# Nanobody substitutions against RBAM_010030

The target is the UPF0342 protein RBAM_010030 from Bacillus velezensis.

Target sequence: MAVHFYDAAYDLEKALRNSDEYSRLRGLYDQVNADESAKRMFDNFRNVQLQLQQKQMSGEEITQEEVEQAQKTVALVQQHELISQLMEAEQRMSMLIGELNKIIMKPLEELYGSQQ

Starting nanobody, numbered sequentially rather than by an antibody scheme: EVQLVESGGGVVQPGGSLRLSCAASGFLFFLFPMYWYRQAAGIERELIAYIDITGKTNYVDSVKGRFTISRDNSENTMYLQMNSLRAEDTGLYYCARDLYATFSPEAFLGANLHWGQGTLVTVSS

Every structure and effect on binding described here is computed, not measured.

## 1. Positions 54, 58 and 100

How does the nanobody fare with valine in place of Thr54, tyrosine in place of Asn58 and histidine in place of Tyr100?

Prediction: It is a better predicted binder and becomes the parent, the design that subsequent candidates build on. In CDR2, Val54 keeps threonine's contact with target Gln78 and adds Val77, Ser84 and Met87, while position 58 trades target Met95 for Arg92. In CDR3, His100 hydrogen-bonds to target Gln53, where tyrosine only packed. The substitutions share the credit.

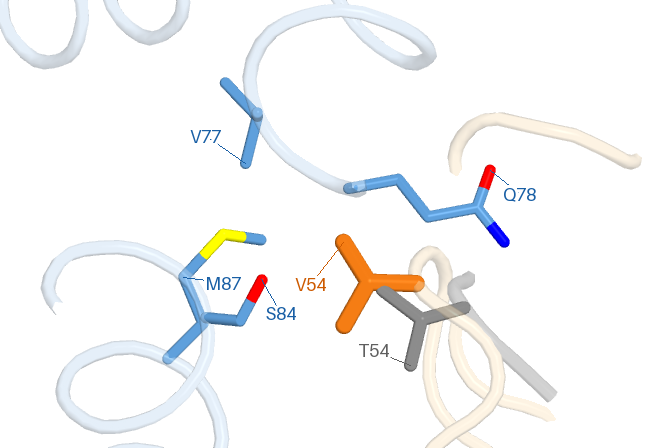
Valine (orange) in place of Thr54 (gray), with target Val77, Gln78, Ser84 and Met87 (blue). The close-ups each come from a single predicted structure, whose polar contacts are dashed; the text counts only contacts that most of the models share.

## 2. Positions 102 and 104

What follows from alanine in place of Thr102 and threonine in place of Ser104?

Prediction: This CDR3 pair is predicted to boost binding slightly and is kept. Alanine preserves the packing against target Gln49 and Leu50, and position 104 now grazes Leu50. Binder His100 loses its hydrogen bond, so the contacts hardly explain the gain.

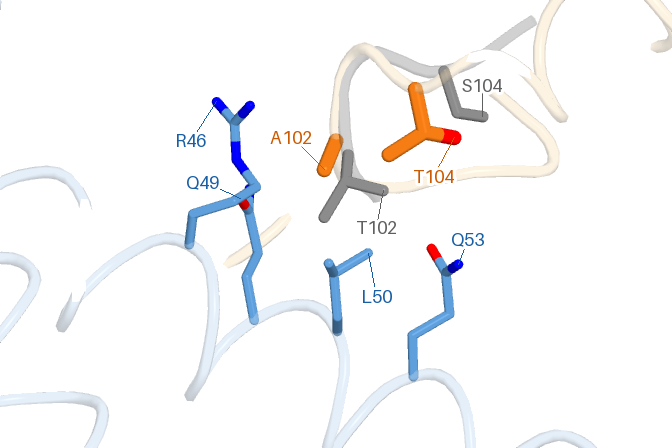
Alanine in place of Thr102 and threonine in place of Ser104, near target Gln49 and Leu50.

## 3. Position 58

What does asparagine in place of Tyr58 do?

Prediction: This reversal is predicted to diminish binding, so tyrosine stays. Its ring lies against target Arg92, whereas asparagine finds no lasting partner. A broad aromatic face probably suits arginine's flat guanidinium group better than a short amide does.

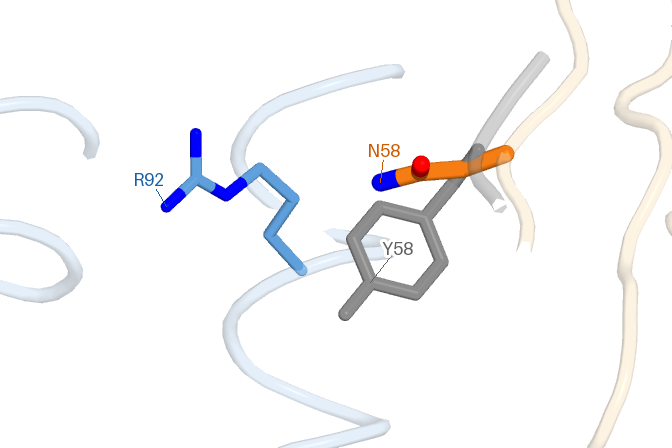
Asparagine in place of Tyr58, with target Arg92.

## 4. Position 56

How does serine in place of Lys56 compare?

Prediction: The candidate is a slightly better predicted binder and the new parent. Lysine rests against target Glu88 without a salt bridge in the previous parent. Serine keeps that contact and adds a hydrogen bond, suggesting that a well-placed hydroxyl serves better here than positive charge.

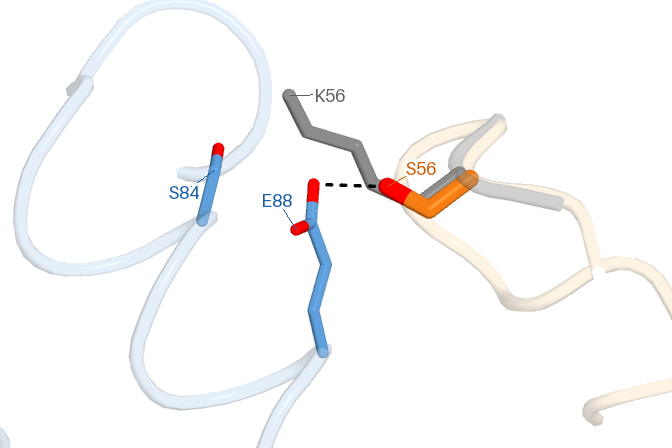
Serine in place of Lys56, beside target Ser84 and Glu88.

## 5. Positions 54 and 102

What happens with tyrosine in place of Val54 and glutamine in place of Ala102?

Prediction: This is a far poorer predicted binder, and the parent stands. Tyr54 gains target Val77 but loses Ser84. Gln102 leaves target Gln49 and Leu50 to hydrogen-bond with the backbone of Met87. The nanobody shifts on the target, perhaps to accommodate one or both larger side chains.

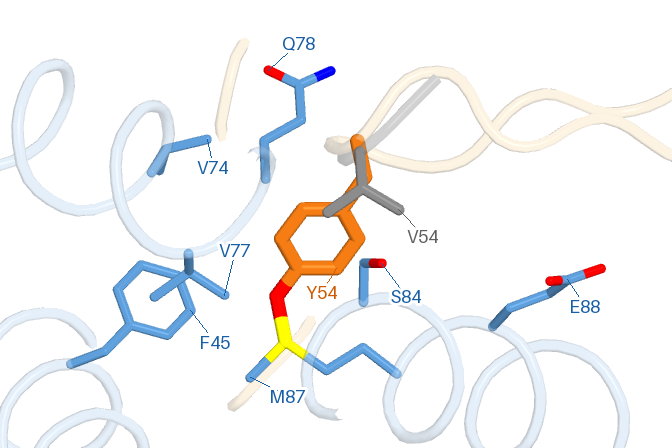
Tyrosine in place of Val54, among target Val77, Gln78, Ser84 and Met87.

## 6. Positions 27, 30 and 54

What about threonine in place of Phe27, methionine in place of Phe30 and tyrosine in place of Val54?

Prediction: Together they are predicted to diminish binding greatly and are dropped. In CDR1, Thr27 turns a faint contact with target Gln56 into a hydrogen bond, while Met30 loses target Val67. Tyr54 adds target Val77, but binder Pro33 and Tyr35 lose packing against target Gln91 and Met95, respectively. Tyr54 is again a suspect, though not tested alone.

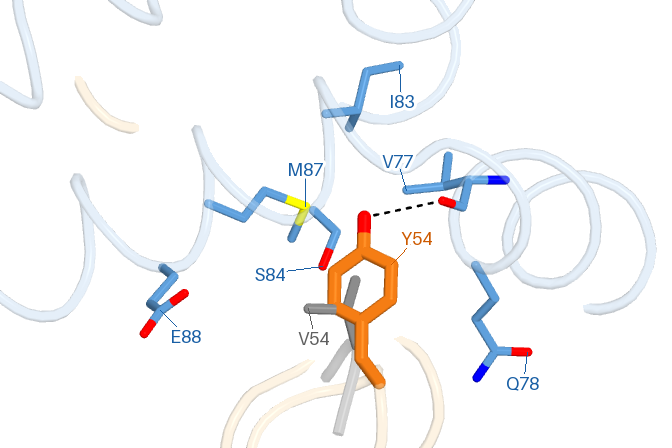
Tyrosine in place of Val54, with target Val77, Gln78, Ile83 and Met87.

## 7. Positions 28, 50 and 103

What comes of tyrosine in place of Leu28, phenylalanine in place of Tyr50 and asparagine in place of Phe103?

Prediction: Predicted binding is about the same, so the parent remains. Tyr28 adds hydrogen bonds to target Gln56, Glu61 and Ile62, Phe50 loses target Met95, and Asn103 leaves the patch around target Met93 for Arg46, Met87 and Gln91. The nanobody repositions, and its Phe30 loses target Ala70, Gln71 and Val74. Gains and losses may cancel.

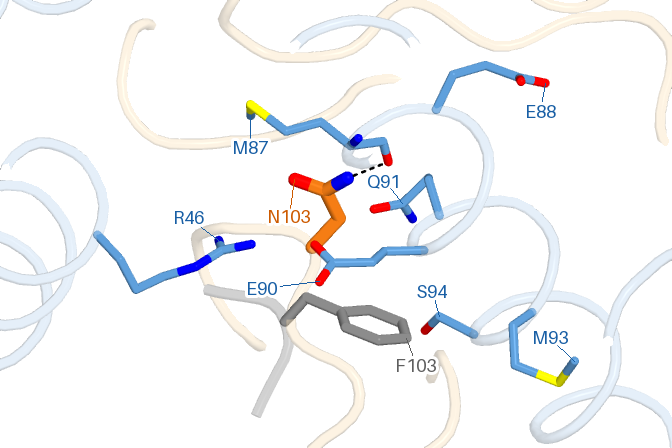
Asparagine in place of Phe103, near target Arg46, Met87, Gln91 and Met93.

## 8. Positions 26, 30 and 100

How do asparagine in place of Gly26, valine in place of Phe30 and threonine in place of His100 fare?

Prediction: Modelled binding hardly moves, and none is kept. Position 26 loses its backbone hydrogen bond to target Gln56, and position 100 still only brushes target Gln53. Val30 loses target Val67 but holds Ala70, Gln71 and Val74, so a smaller hydrophobic residue seems tolerable in this combination.

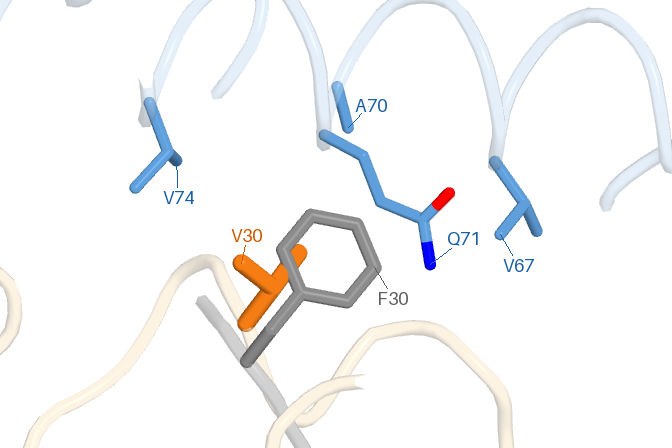
Valine in place of Phe30, facing target Val67, Ala70, Gln71 and Val74.

## 9. Positions 54, 56 and 102

What results from threonine in place of Val54, lysine in place of Ser56 and arginine in place of Ala102?

Prediction: The candidate is a far poorer predicted binder and is set aside. Thr54 keeps valine's partners, and Lys56 forms a salt bridge with target Glu88. Arg102 abandons target Gln49 and Leu50 for a hydrogen bond to Ser94. These new polar contacts evidently do not compensate, but the cost cannot be assigned to one substitution.

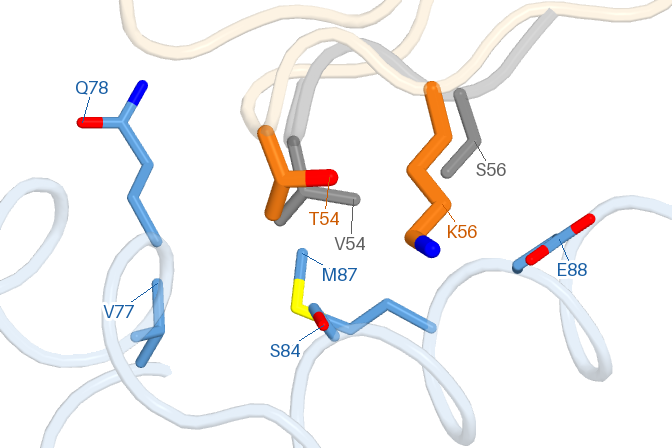
Threonine in place of Val54 and lysine in place of Ser56, near target Gln78, Met87 and Glu88.

## 10. Positions 35 and 56

What is the effect of methionine in place of Tyr35 and arginine in place of Ser56?

Prediction: The pair is predicted to diminish binding sharply and is discarded. Met35 loses tyrosine's hydrogen bond to target Gln91 and its packing against Met95. Arg56 forms a salt bridge with target Glu88 but approaches the target's positively charged Arg24. Both the lost contacts and repulsion may contribute.

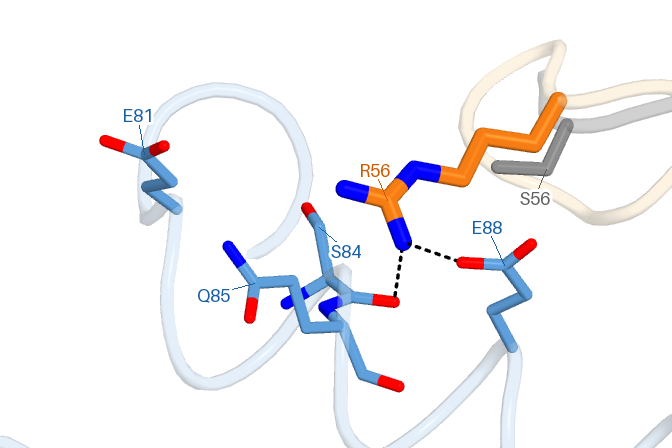
Arginine in place of Ser56, beside target Ser84, Gln85 and Glu88.

## 11. Positions 53 and 102

How does the parent respond to serine in place of Ile53 and asparagine in place of Ala102?

Prediction: A much poorer predicted binder results, and neither is retained. Isoleucine packs against the hydrophobic target residues Phe45 and Met87; serine instead hydrogen-bonds to target Gln49. Asn102 exchanges alanine's packing for glancing contacts. Lost nonpolar contact is a plausible cause.

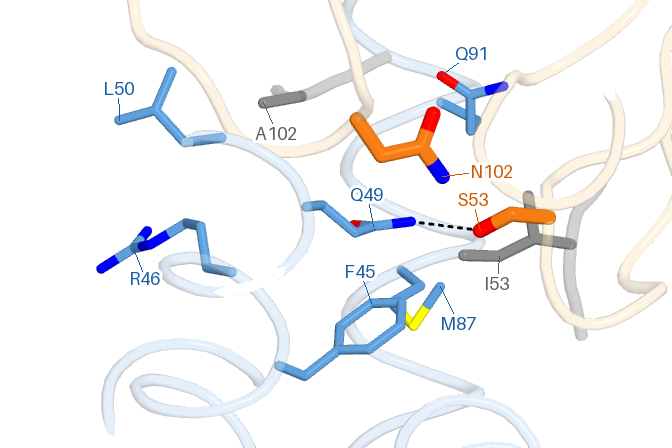
Serine in place of Ile53 and asparagine in place of Ala102, with target Phe45, Gln49 and Met87.

## 12. Positions 32 and 103

What do tyrosine in place of Phe32 and glycine in place of Phe103 do?

Prediction: They are predicted to boost binding slightly and join the parent. Tyr32 hydrogen-bonds to target Gln56, which phenylalanine only skimmed. Gly103 gives up packing against target Leu25, Glu90, Met93 and Ser94 but makes a backbone hydrogen bond to Arg46. Glycine's flexibility may help CDR3 resettle, as binder Ala102 and Thr104 also gain hydrogen bonds.

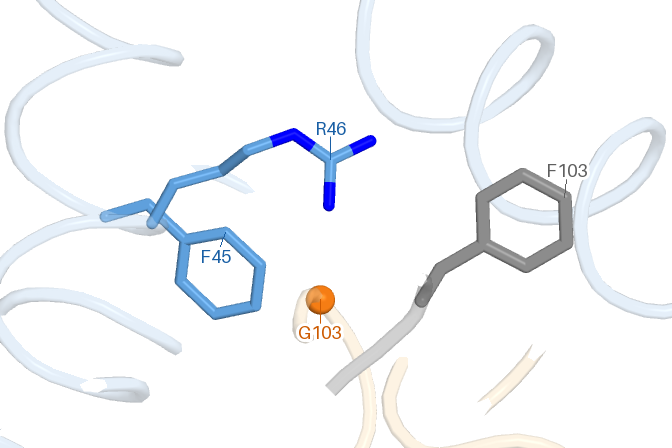
Glycine in place of Phe103, near target Phe45 and Arg46, with the old binder overlaid on the new pose.

## 13. Position 101

What happens with isoleucine in place of Ala101?

Prediction: Expected binding is essentially unchanged, and the parent stays. Isoleucine packs against target Gln49, Leu50 and Gln53, where alanine made little contact. Losses elsewhere, including the salt bridge from binder Glu44 to target Lys106, may offset this.

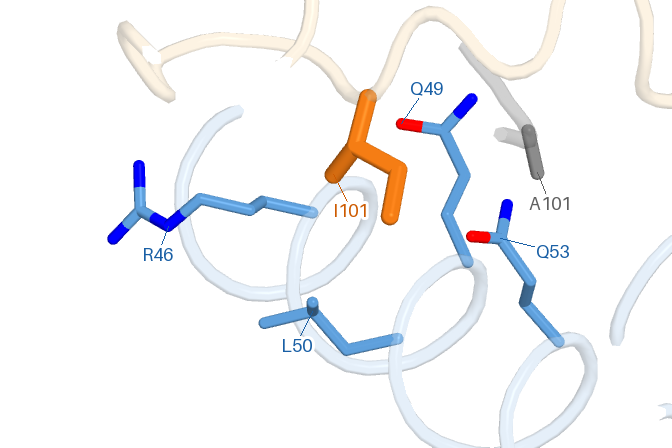
Isoleucine in place of Ala101, near target Gln49, Leu50 and Gln53, with the old binder overlaid on the new pose.

## 14. Positions 99, 101 and 106

What about methionine in place of Leu99, isoleucine in place of Ala101 and glutamine in place of Glu106?

Prediction: This slightly better predicted binder becomes the parent. Ile101 packs against target Gln49, Leu52 and Gln53, and its backbone hydrogen-bonds to Gln53. Met99 newly grazes that same glutamine, while Gln106 loses glutamate's hydrogen bond to it. Since isoleucine alone was neutral, the gain appears to need at least one of its companions.

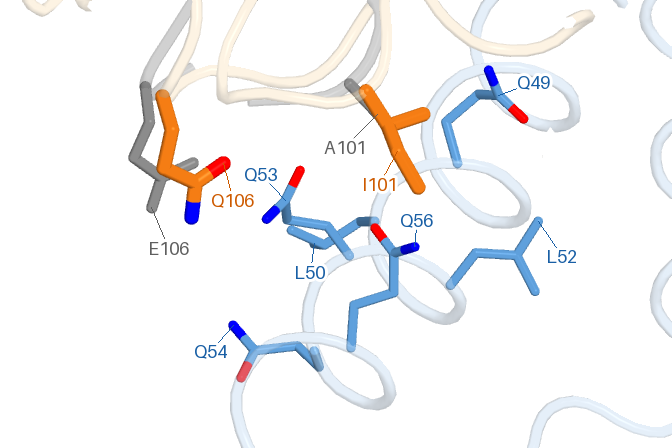
Isoleucine in place of Ala101 and glutamine in place of Glu106, with target Gln49, Leu50, Leu52 and Gln53.

## 15. Position 54

How does threonine in place of Val54 fare alone?

Prediction: It is predicted to diminish binding, so valine remains. Threonine keeps target Ser84 and Met87 but loses Val77 and Gln78. The two side chains have similar shapes, which suggests that this site prefers a methyl group to a hydroxyl.

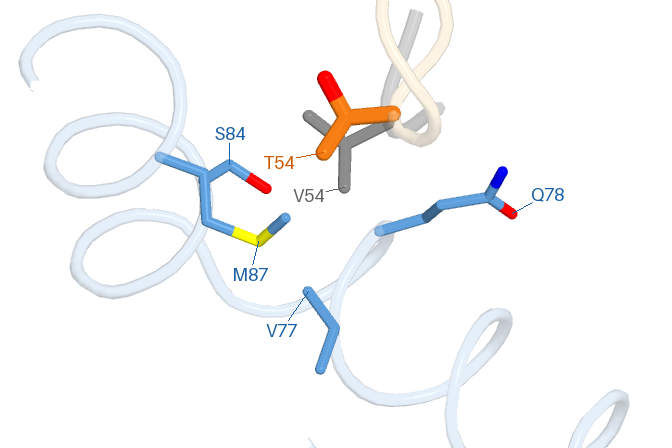
Threonine in place of Val54, among target Val77, Gln78, Ser84 and Met87.

## 16. Positions 33, 52 and 107

What follows from threonine in place of Pro33, threonine in place of Asp52 and serine in place of Ala107?

Prediction: The candidate is a comparable predicted binder and is not adopted. Thr33 adds a hydrogen bond to target Gln91, and Thr52 newly packs against that residue. Ser107 loses alanine's backbone hydrogen bond to target Ser94, possibly helping to cancel those gains.

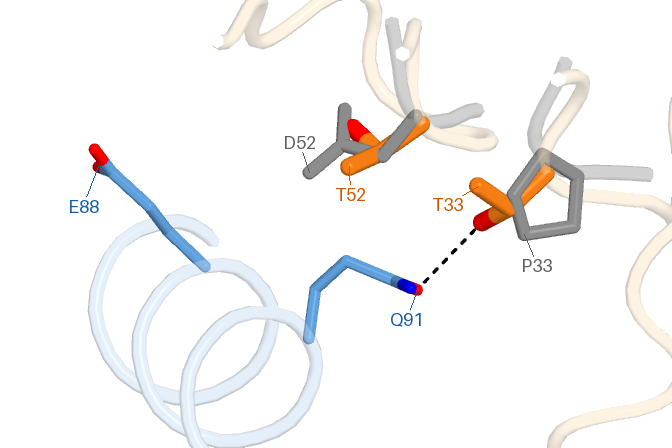
Threonine in place of both Pro33 and Asp52, beside target Glu88 and Gln91.

## What this target wants from a binder

Candidate 14 is the best overall. It is a far better predicted binder than the starting nanobody, although confidence in its modelled interface is only moderate.

Final sequence: EVQLVESGGGVVQPGGSLRLSCAASGFLFFLYPMYWYRQAAGIERELIAYIDIVGSTYYVDSVKGRFTISRDNSENTMYLQMNSLRAEDTGLYYCARDMHIAGTPQAFLGANLHWGQGTLVTVSS

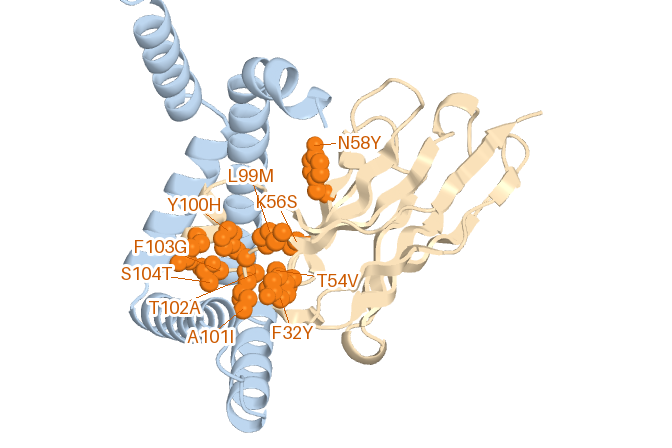
The final complex, with the target pale blue, the binder pale orange and side chains that differ from the start as orange spheres.

In CDR2, the predictions favor branched hydrophobic residues: Ile53 against target Phe45, Val74 and Met87, and compact Val54 beside target Val77 and Met87. They also favor small, polar Ser56 at target Glu88 and aromatic Tyr58 on target Arg92.

In CDR1, the favored design sets hydrophobic Phe30 against target Val67 and Val74, with Tyr32 and Tyr35 hydrogen-bonding to target Gln56 and Gln91. Its framework Glu44 pairs with target Lys102 and Lys106. In CDR3, it combines packing by Ile101 with small residues at 102 and 103, whose backbones bond to target Gln49 and Arg46.

The predictions argue against threonine at binder position 54 and asparagine at 58, each tested alone. Less certainly, because they came in combinations, they disfavor tyrosine at 54, serine at 53, methionine at 35, arginine at 56, and glutamine, arginine or asparagine at 102.